# Substitutions in a minibinder against CtsR

The target is the transcriptional regulator CtsR from Staphylococcus aureus.

Target sequence: MHNMSDIIEQYIKRLFEESNEDVVEIQRANIAQRFDCVPSQLNYVIKTRFTNEHGYEIESKRGGGGYIRITKIENKDATGYINHLLQLIGPSISQQQAYYIIDGLLDKMLINEREAKMIQAVIDRETLSMDMVSRDIIRANILKRLLPVINYY

Starting binder: NQAKKEIQAIKSQFMGIGEKMKKKVKKEYKDSGDPELVERIIREKKKELHEEKQKKIEAVREKDAKEKALQ

Backbone model:
Amino acid sequence: MHNMSDIIEQYIKRLFEESNEDVVEIQRANIAQRFDCVPSQLNYVIKTRFTNEHGYEIESKRGGGGYIRITKIENKDATGYINHLLQLIGPSISQQQAYYIIDGLLDKMLINEREAKMIQAVIDRETLSMDMVSRDIIRANILKRLLPVINYY
Amino acid sequence: NQAKKEIQAIKSQFMGIGEKMKKKVKKEYKDSGDPELVERIIREKKKELHEEKQKKIEAVREKDAKEKALQ
């Protein structure tokens, strides 16, 4: 059973999905009418479910005729994204997961295609021709040393 | 230290520019029915963005090197 806060949250998230845009603007009166709710409940949902930690930025104008503008903030901070990748890389990493990380770096414009191919060649299992356990540990260490360089230079 | 912060800001700026560019291209060409065309356009625009990003980073490094030489 979903409470009203869950229902309002899901509606707002659906607006992002249907529009395929990073910004949604909501009239307070429209939400109150649609869900038969009081303004304080909408404010509660915004304050607790659409925070900066959840990846959102809020711009609001007070009053019954006001609006709430919710901007979805993807990881647009290079340092934050690289720190996230460092956390994903444990003490070892498979070749396939390493390629996903390299593809993510390429997708985020943090490396170019030539750099991606060079890194893939260095961490490939044919290059690291040793037992699988040692190979996956060394692969993780190589990536952990490369990521700060990509962030700094 | 200042140069490092400026370079990190430039990288974050171009992450955002790259995401907006990809969304714009996909929206503009969604009716083409040719996913290889969309990918090719994005790849070409990424090359231009990488060149622009690198020029900005090099300018920061040159400024930093000149300031350190004067100290």
């Amino acid at each position: 059973m979903h409470n009203m806060s869950d229902i309002i949250e899901q509606y707002i998230k659906r607006l992002f999905e249907e529009s395929n845009e990073d910004v949604v603007e909501i009239q307070r009166a429209n939400i109150a009418q649609r869900f038969d709710c009081v303004p304080s409940q909408l404010n509660y949902v915004i304050k607790t479910r659409f925070t900066n930690e959840h990846g959102y930025e809020i711009e609001s104008k007070r009053g019954g005729g006001g609006y709430i503008r919710i901007t979805k903030i993807e990881n647009k901070d290079a340092t934050g994204y690289i720190n996230h990748l460092l956390q994903l890389i444990g003490p070892s990493i498979s070749q396939q997961q390493a390629y996903y990380i390299i593809d993510g770096l390429l997708d985020k414009m943090l490396i170019n295609e030539r750099e991606a191919k060079m890194i893939q060649a260095v961490i490939d299992r044919e290059t690291l021709s040793m037992d699988m356990v040692s190979r996956d540990i060394i692969r993780a260490n190589i990536l952990k040393r490369l990521l700060p360089v990509i962030n700094y230079y | 230290n200042q140069a490092k912060k400026e370079i990190q800001a430039i990288k974050s700026q171009f992450m955002g520019i790259g995401e907006k560019m990809k969304k714009k291209v996909k929206k503009e060409y969604k009716d083409s029915g040719d996913p290889e065309l969309v990918e090719r356009i994005i790849r070409e625009k990424k090359k231009e963005l990488h060149e622009e990003k690198q020029k900005k980073i090099e300018a920061v490094r040159e400024k930093d090197a000149k300031e350190k030489a004067l100290q």

All structures and binding effects here are computed rather than measured, so experiments might show something different.

## Around target D77 and M109

Mutant 1 makes the binder substitutions S12T and H50Y. In helix 1, S12 hydrogen-bonds to target D77 and the A78 backbone; in helix 2, H50 lies against target M109, I111 and N112. Predicted affinity is about unchanged, so the start remains the template, the best design so far. Both replacements keep these contacts, and Y50 adds a hydrogen bond to target E115 without evident benefit.

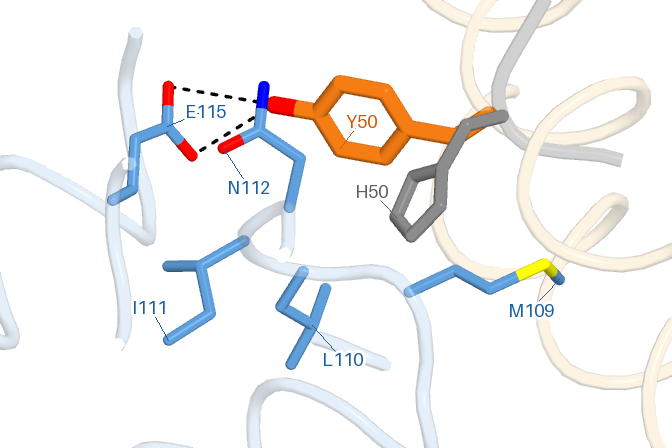
H50Y beside target M109, I111, N112 and E115, with the old side chain gray, the new one orange and target residues blue. Here and below, any dashes link polar atoms that lie close in one sampled model; a bond that most other predictions lack is treated as absent in the text.

Mutant 2 changes the same residues, with S12D and H50Y. Predicted affinity falls. Since Y50 is shared with mutant 1, the difference points to D12, whose carboxylate probably repels nearby target D77.

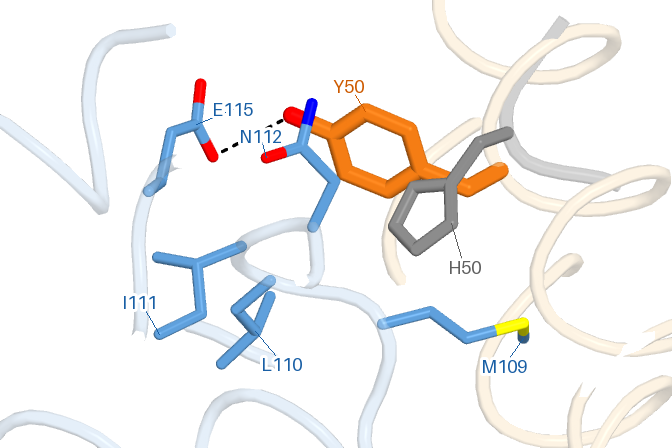
H50Y with target M109, N112 and E115.

Mutant 3 pairs S12T with K26R, replacing a helix 1 lysine that has no lasting target contact. Predicted affinity rises, and this becomes the template. T12 rests against target D77, while R26 forms a salt bridge with target E17 despite the nearby positive K13. Reaching this additional target helix plausibly helps, although neither substitution is tested alone.

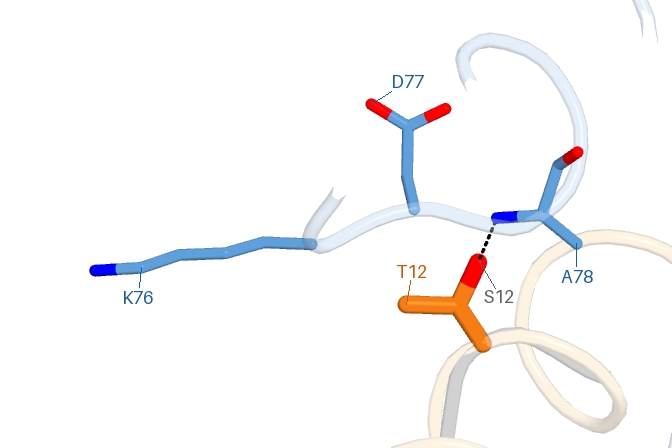
S12T near target K76, D77 and A78, with the old binder superimposed on the new pose.

## The target's chain ends and the M109 loop

Mutant 4 carries I7Y and P35T. I7 only grazes target Y152 and Y153, and P35 in helix 2 touches target Q10. The mutant ranks lower. Y7 contacts target Y152 and T35 reaches target M1 and Q10, but binder E19, K46 and R61 lose polar contacts, perhaps reflecting a less favorable fit.

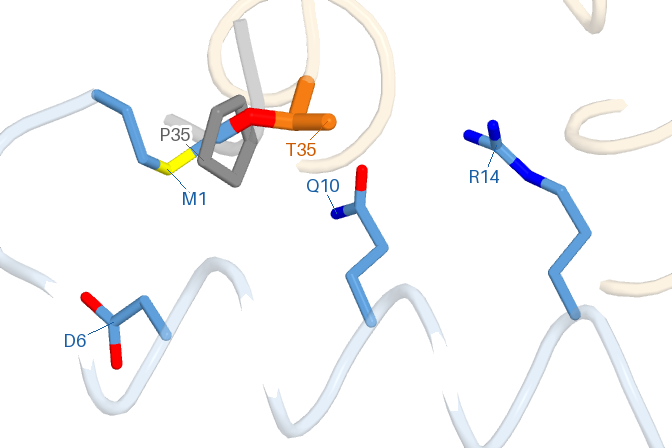
P35T among target M1, D6, Q10 and R14.

Mutant 5 combines the reversions T12S and R26K, facing target D77 and E17, with H50F, where histidine hydrogen-bonds to the target I111 backbone. The combination is predicted to be damaging. S12 regains its bond to D77, but K26 loses E17, and F50 packs without hydrogen bonding. Either loss could contribute.

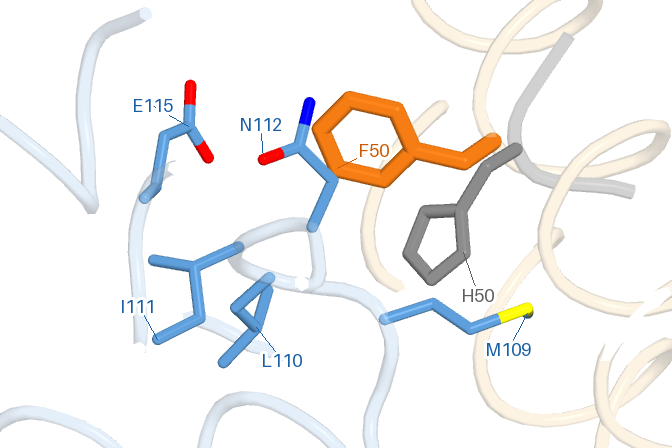
H50F against target M109, I111 and N112.

Mutant 6 introduces K11Q, P35S and K46P. K11 and K46 bond to the target backbone at I150 and L106, respectively, and P35 touches target Q10. These substitutions are predicted to be tolerated but are not retained. Q11 preserves the I150 bond, suggesting that a neutral donor suffices. S35 meets target I7, and P46 touches target M109, though proline usually strains a helix.

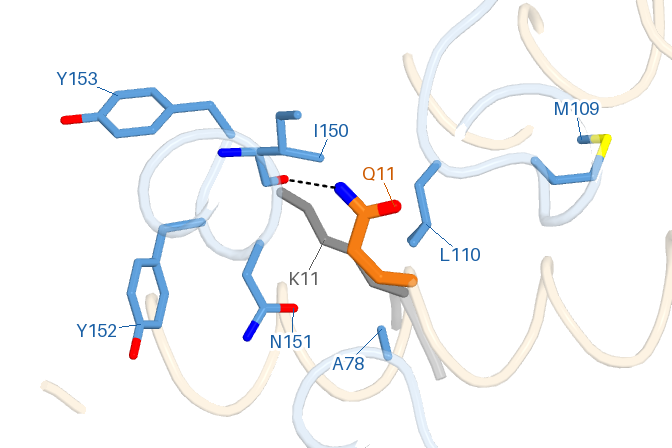
K11Q near target L110, I150 and N151.

Mutant 7 contains E19K, H50F and R61F. E19 forms a salt bridge with target K72, while H50 and R61 bond to the target backbone at I111 and Y153. Predicted affinity is lower. K19 pairs with target E74 instead, and both phenylalanines pack but cannot supply those hydrogen bonds. The individual costs cannot be separated.

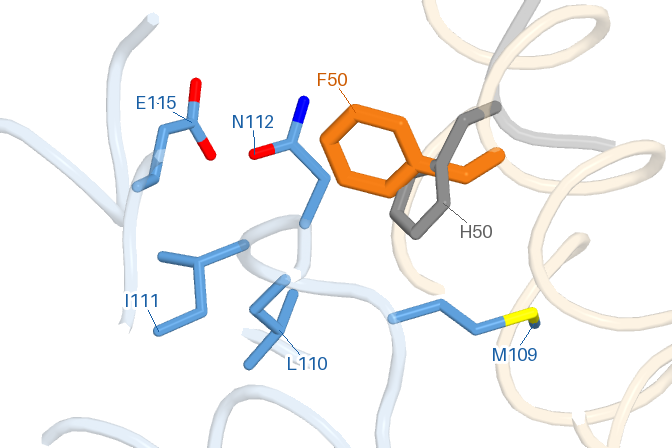
H50F beside target M109 through N112.

Mutant 8 makes K4Q, K46L and H50Y. K4 lies against target Y152; K46 and H50 touch target M109 and bond to nearby backbone. Predicted affinity rises slightly, making this the template. Q4 adds a hydrogen bond to the Y152 backbone, and L46 and Y50 both contact M109. Its nonpolar side chain may suit these neighbors, but the gain belongs to the set.

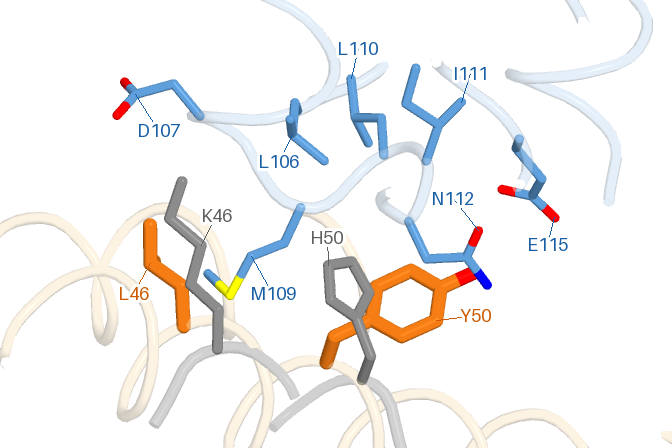
H50Y and K46L around target L106, M109 and I111.

Mutant 9 applies Q4I and L46K to the residues facing target Y152 and M109. It ranks level with the template, which stays. I4 keeps the packing but loses the backbone bond, while K46 gains a salt bridge to target D107. The effects may cancel, or both may be small.

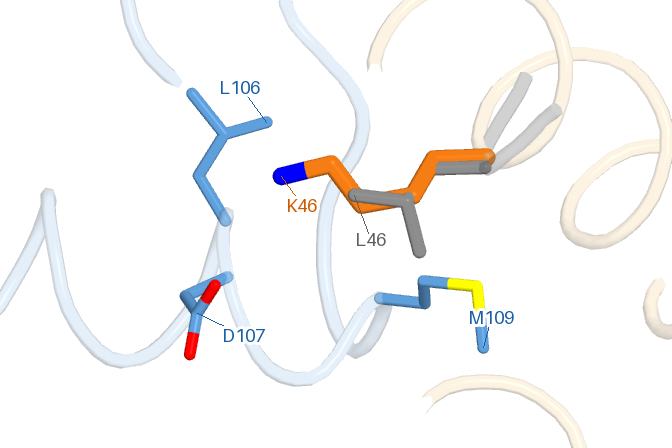
L46K near target L106, D107 and M109.

Mutant 10 combines Q4L, K11D and E19Y. Q4 and K11 bond to the target backbone from I150 to Y152, and E19 now pairs with target K108. Predicted affinity falls sharply. L4 and D11 lose those backbone bonds, although D11 makes another bond to target N151, and Y19 trades its salt bridge for contacts with target D22, K72 and E74. Aspartate's inability to donate to backbone carbonyls is one likely cost.

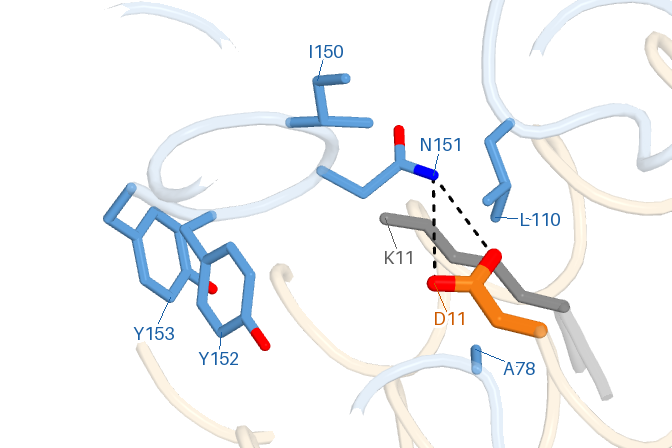
K11D with target A78, L110, I150 and N151.

## The target's N-terminal helix

Mutant 11 carries K30A and A59V. K30, in the binder's loop, brushes target R14 and E18, while A59 has no stable partner. Predicted affinity holds steady, and the template stands. A30 touches R14 and bonds to it through its own backbone, apparently adding little; V59 stays out of contact.

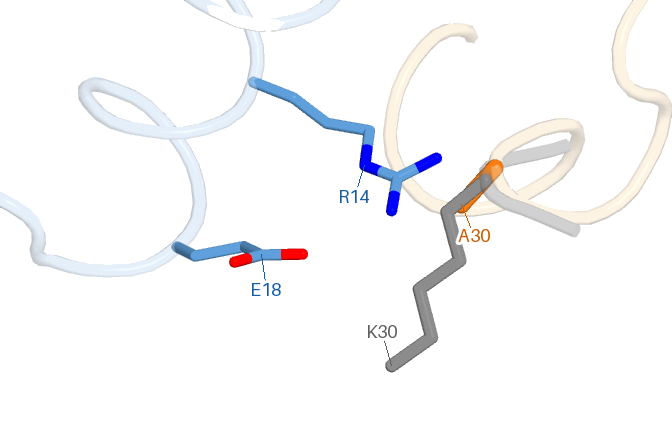
K30A beside target R14 and E18.

Mutant 12 introduces P35T, E36M and L46M. P35 touches target H2, I7 and Q10, E36 touches target H2, and L46 meets target M109. The set is predicted to be tolerated, without replacing the template. T35 and M36 keep most of the packing and M46 shifts to target D107, suggesting permissive positions.

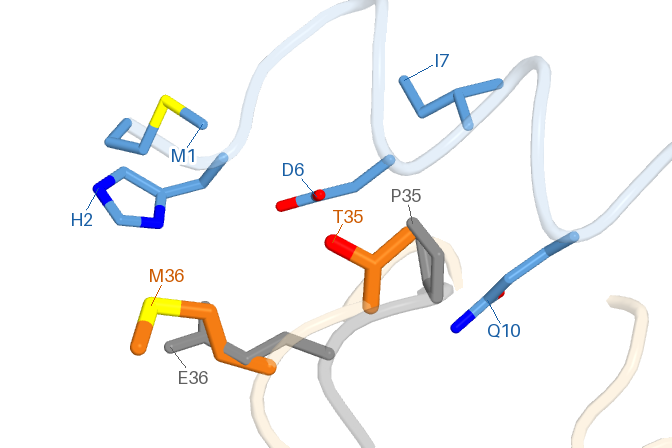
P35T and E36M near target H2, I7 and Q10.

Mutant 13 makes R26Q and R61F. R26 contacts target K13 and E17, and R61 bonds to the target Y153 backbone. Predicted affinity is far lower. The binder cannot be placed reliably, so no new contacts explain the result. Removing polar contacts at two distant sites may undermine its orientation.

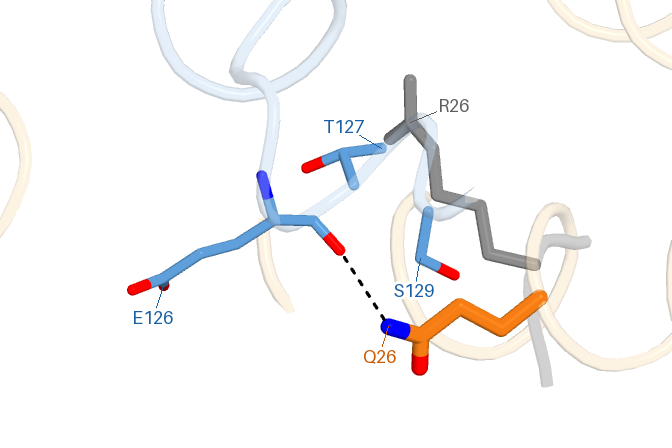
R26Q with target E126, T127 and S129, the old binder overlaid on the new pose.

Mutant 14 joins K30A, at the fringe of target R14, with E39K, at a helix 2 position lacking a steady partner. It ranks slightly higher and becomes the template. K39 forms a salt bridge with target D6, despite approaching target R49. Because K30A brings no evident gain in mutant 11, this charge pairing is the likelier cause.

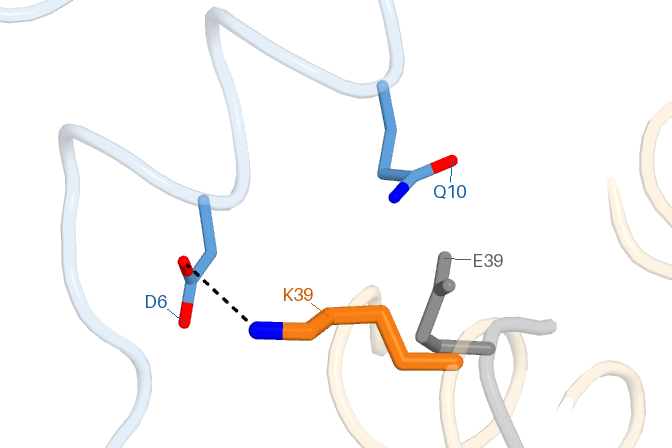
E39K near target D6 and Q10.

Mutant 15 contains R26Y and R61I. R26 engages target Q10, K13 and E17, while R61 now bonds to the target Y152 backbone. Predicted affinity barely moves, and the template is kept. Y26 lies against Q10 and K13, and I61 loses contact. Neither arginine is therefore indispensable here; tyrosine packing and a new salt bridge from binder K39 to target E9 may compensate.

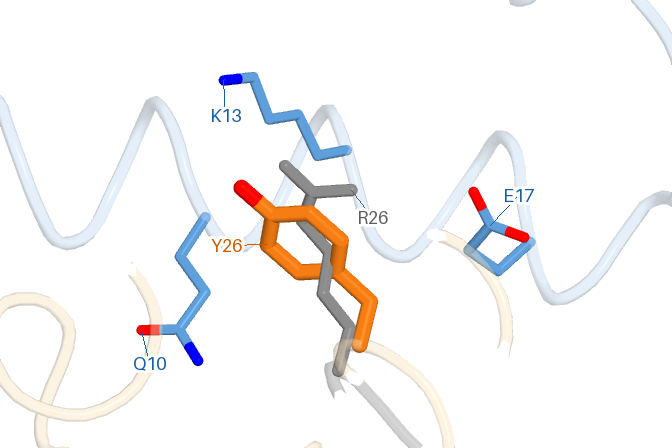
R26Y against target Q10, K13 and E17.

## The M109 patch and the periphery

Mutant 16 pairs K53M with K66A. K53 bonds to the target M109 backbone, whereas K66 has no lasting contact. The ranking is similar, and neither substitution is kept. M53 packs against M109, possibly offsetting the lost bond.

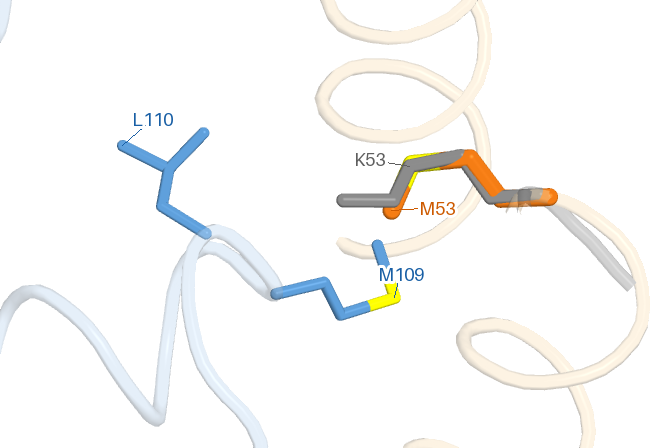
K53M beside target M109 and L110.

Mutant 17 makes K11S and L49Y. K11 touches target A78 and bonds to the I150 and N151 backbone; L49 rests on target M109. Predicted affinity falls slightly. Y49 retains M109, but S11 hardly reaches the target, suggesting that serine is too short.

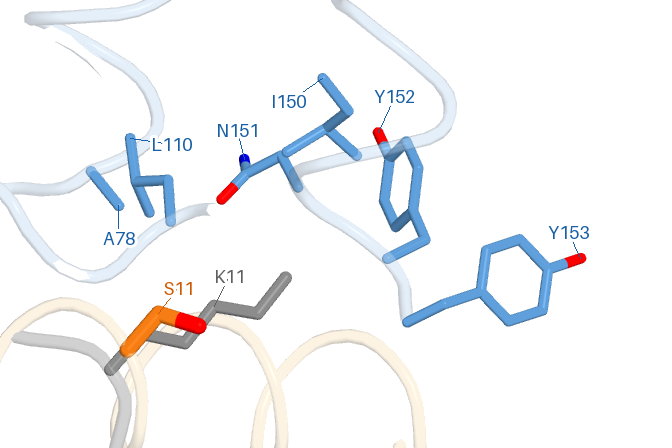
K11S near target A78, I150 and N151.

Mutant 18 carries K24E, S32T and K66A, all at positions without persistent target contacts. Predicted affinity is essentially unchanged, and the template remains. The replacements also find no partners, which probably explains the indifference.

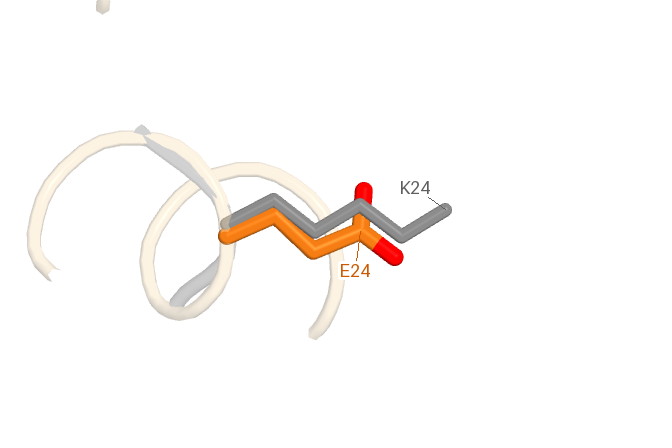
K24E, with no target residue close enough to show.

Mutant 19 introduces F14M and G18Y, where both original residues skim target M109. The pair is predicted to be tolerated and is not adopted. M14 remains marginal, while Y18 settles against M109. Binder T12 loses its backbone bond and E19 its salt bridges, perhaps cancelling any benefit.

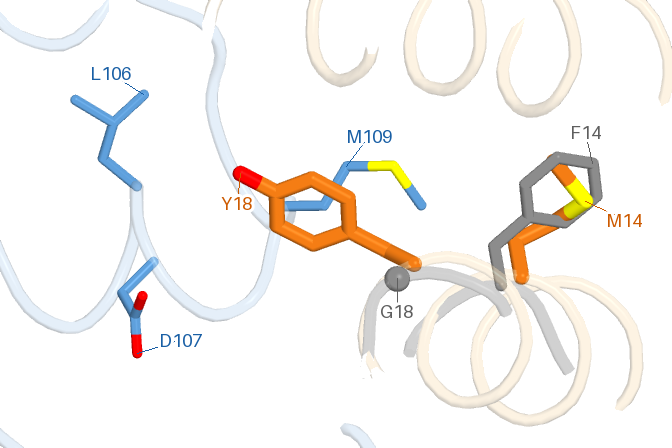
G18Y and F14M near target L106, D107 and M109.

## The whole interface

The best design is mutant 14, carrying K4Q, S12T, K26R, K30A, E39K, K46L and H50Y. Its predicted affinity is far higher than that of the start, and its interface is modelled with moderate confidence.

Final binder: NQAQKEIQAIKTQFMGIGEKMKKKVRKEYADSGDPELVKRIIREKLKELYEEKQKKIEAVREKDAKEKALQ

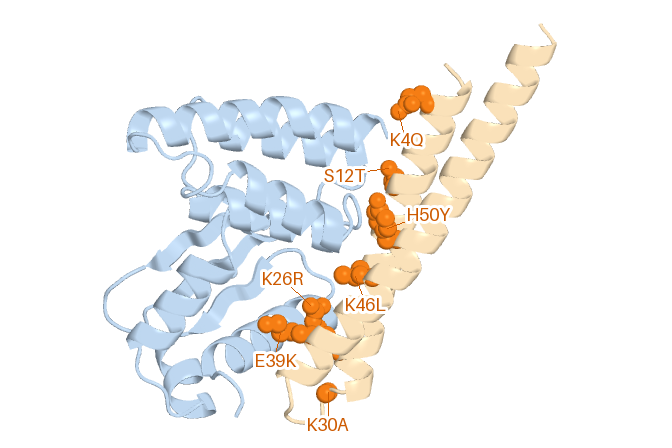
The final complex, with the target pale blue, the binder pale orange and side chains changed from the start as orange spheres.

The predictions favor a long hydrogen-bond donor, lysine or glutamine, at binder position 11, reaching the target's C-terminal backbone alongside binder Q4 and Q8. Near target D77 and A78, they favor a small neutral residue at 12, accompanied by binder M15. Target M109 is surrounded by binder L46, L49 and Y50, although this packing accepts variation, and binder K22 pairs with target D107. Along the target's N-terminal helix, the preference is for a large residue at binder position 26, arginine or tyrosine, and lysine at 39 opposite target D6.

The predictions argue against aspartate at binder position 12 and, less directly, short side chains at 11. Replacements of E19, along with I7Y, R26Q, H50F and R61F, appear only in lower-ranking combinations and are best avoided, though their separate effects remain unresolved.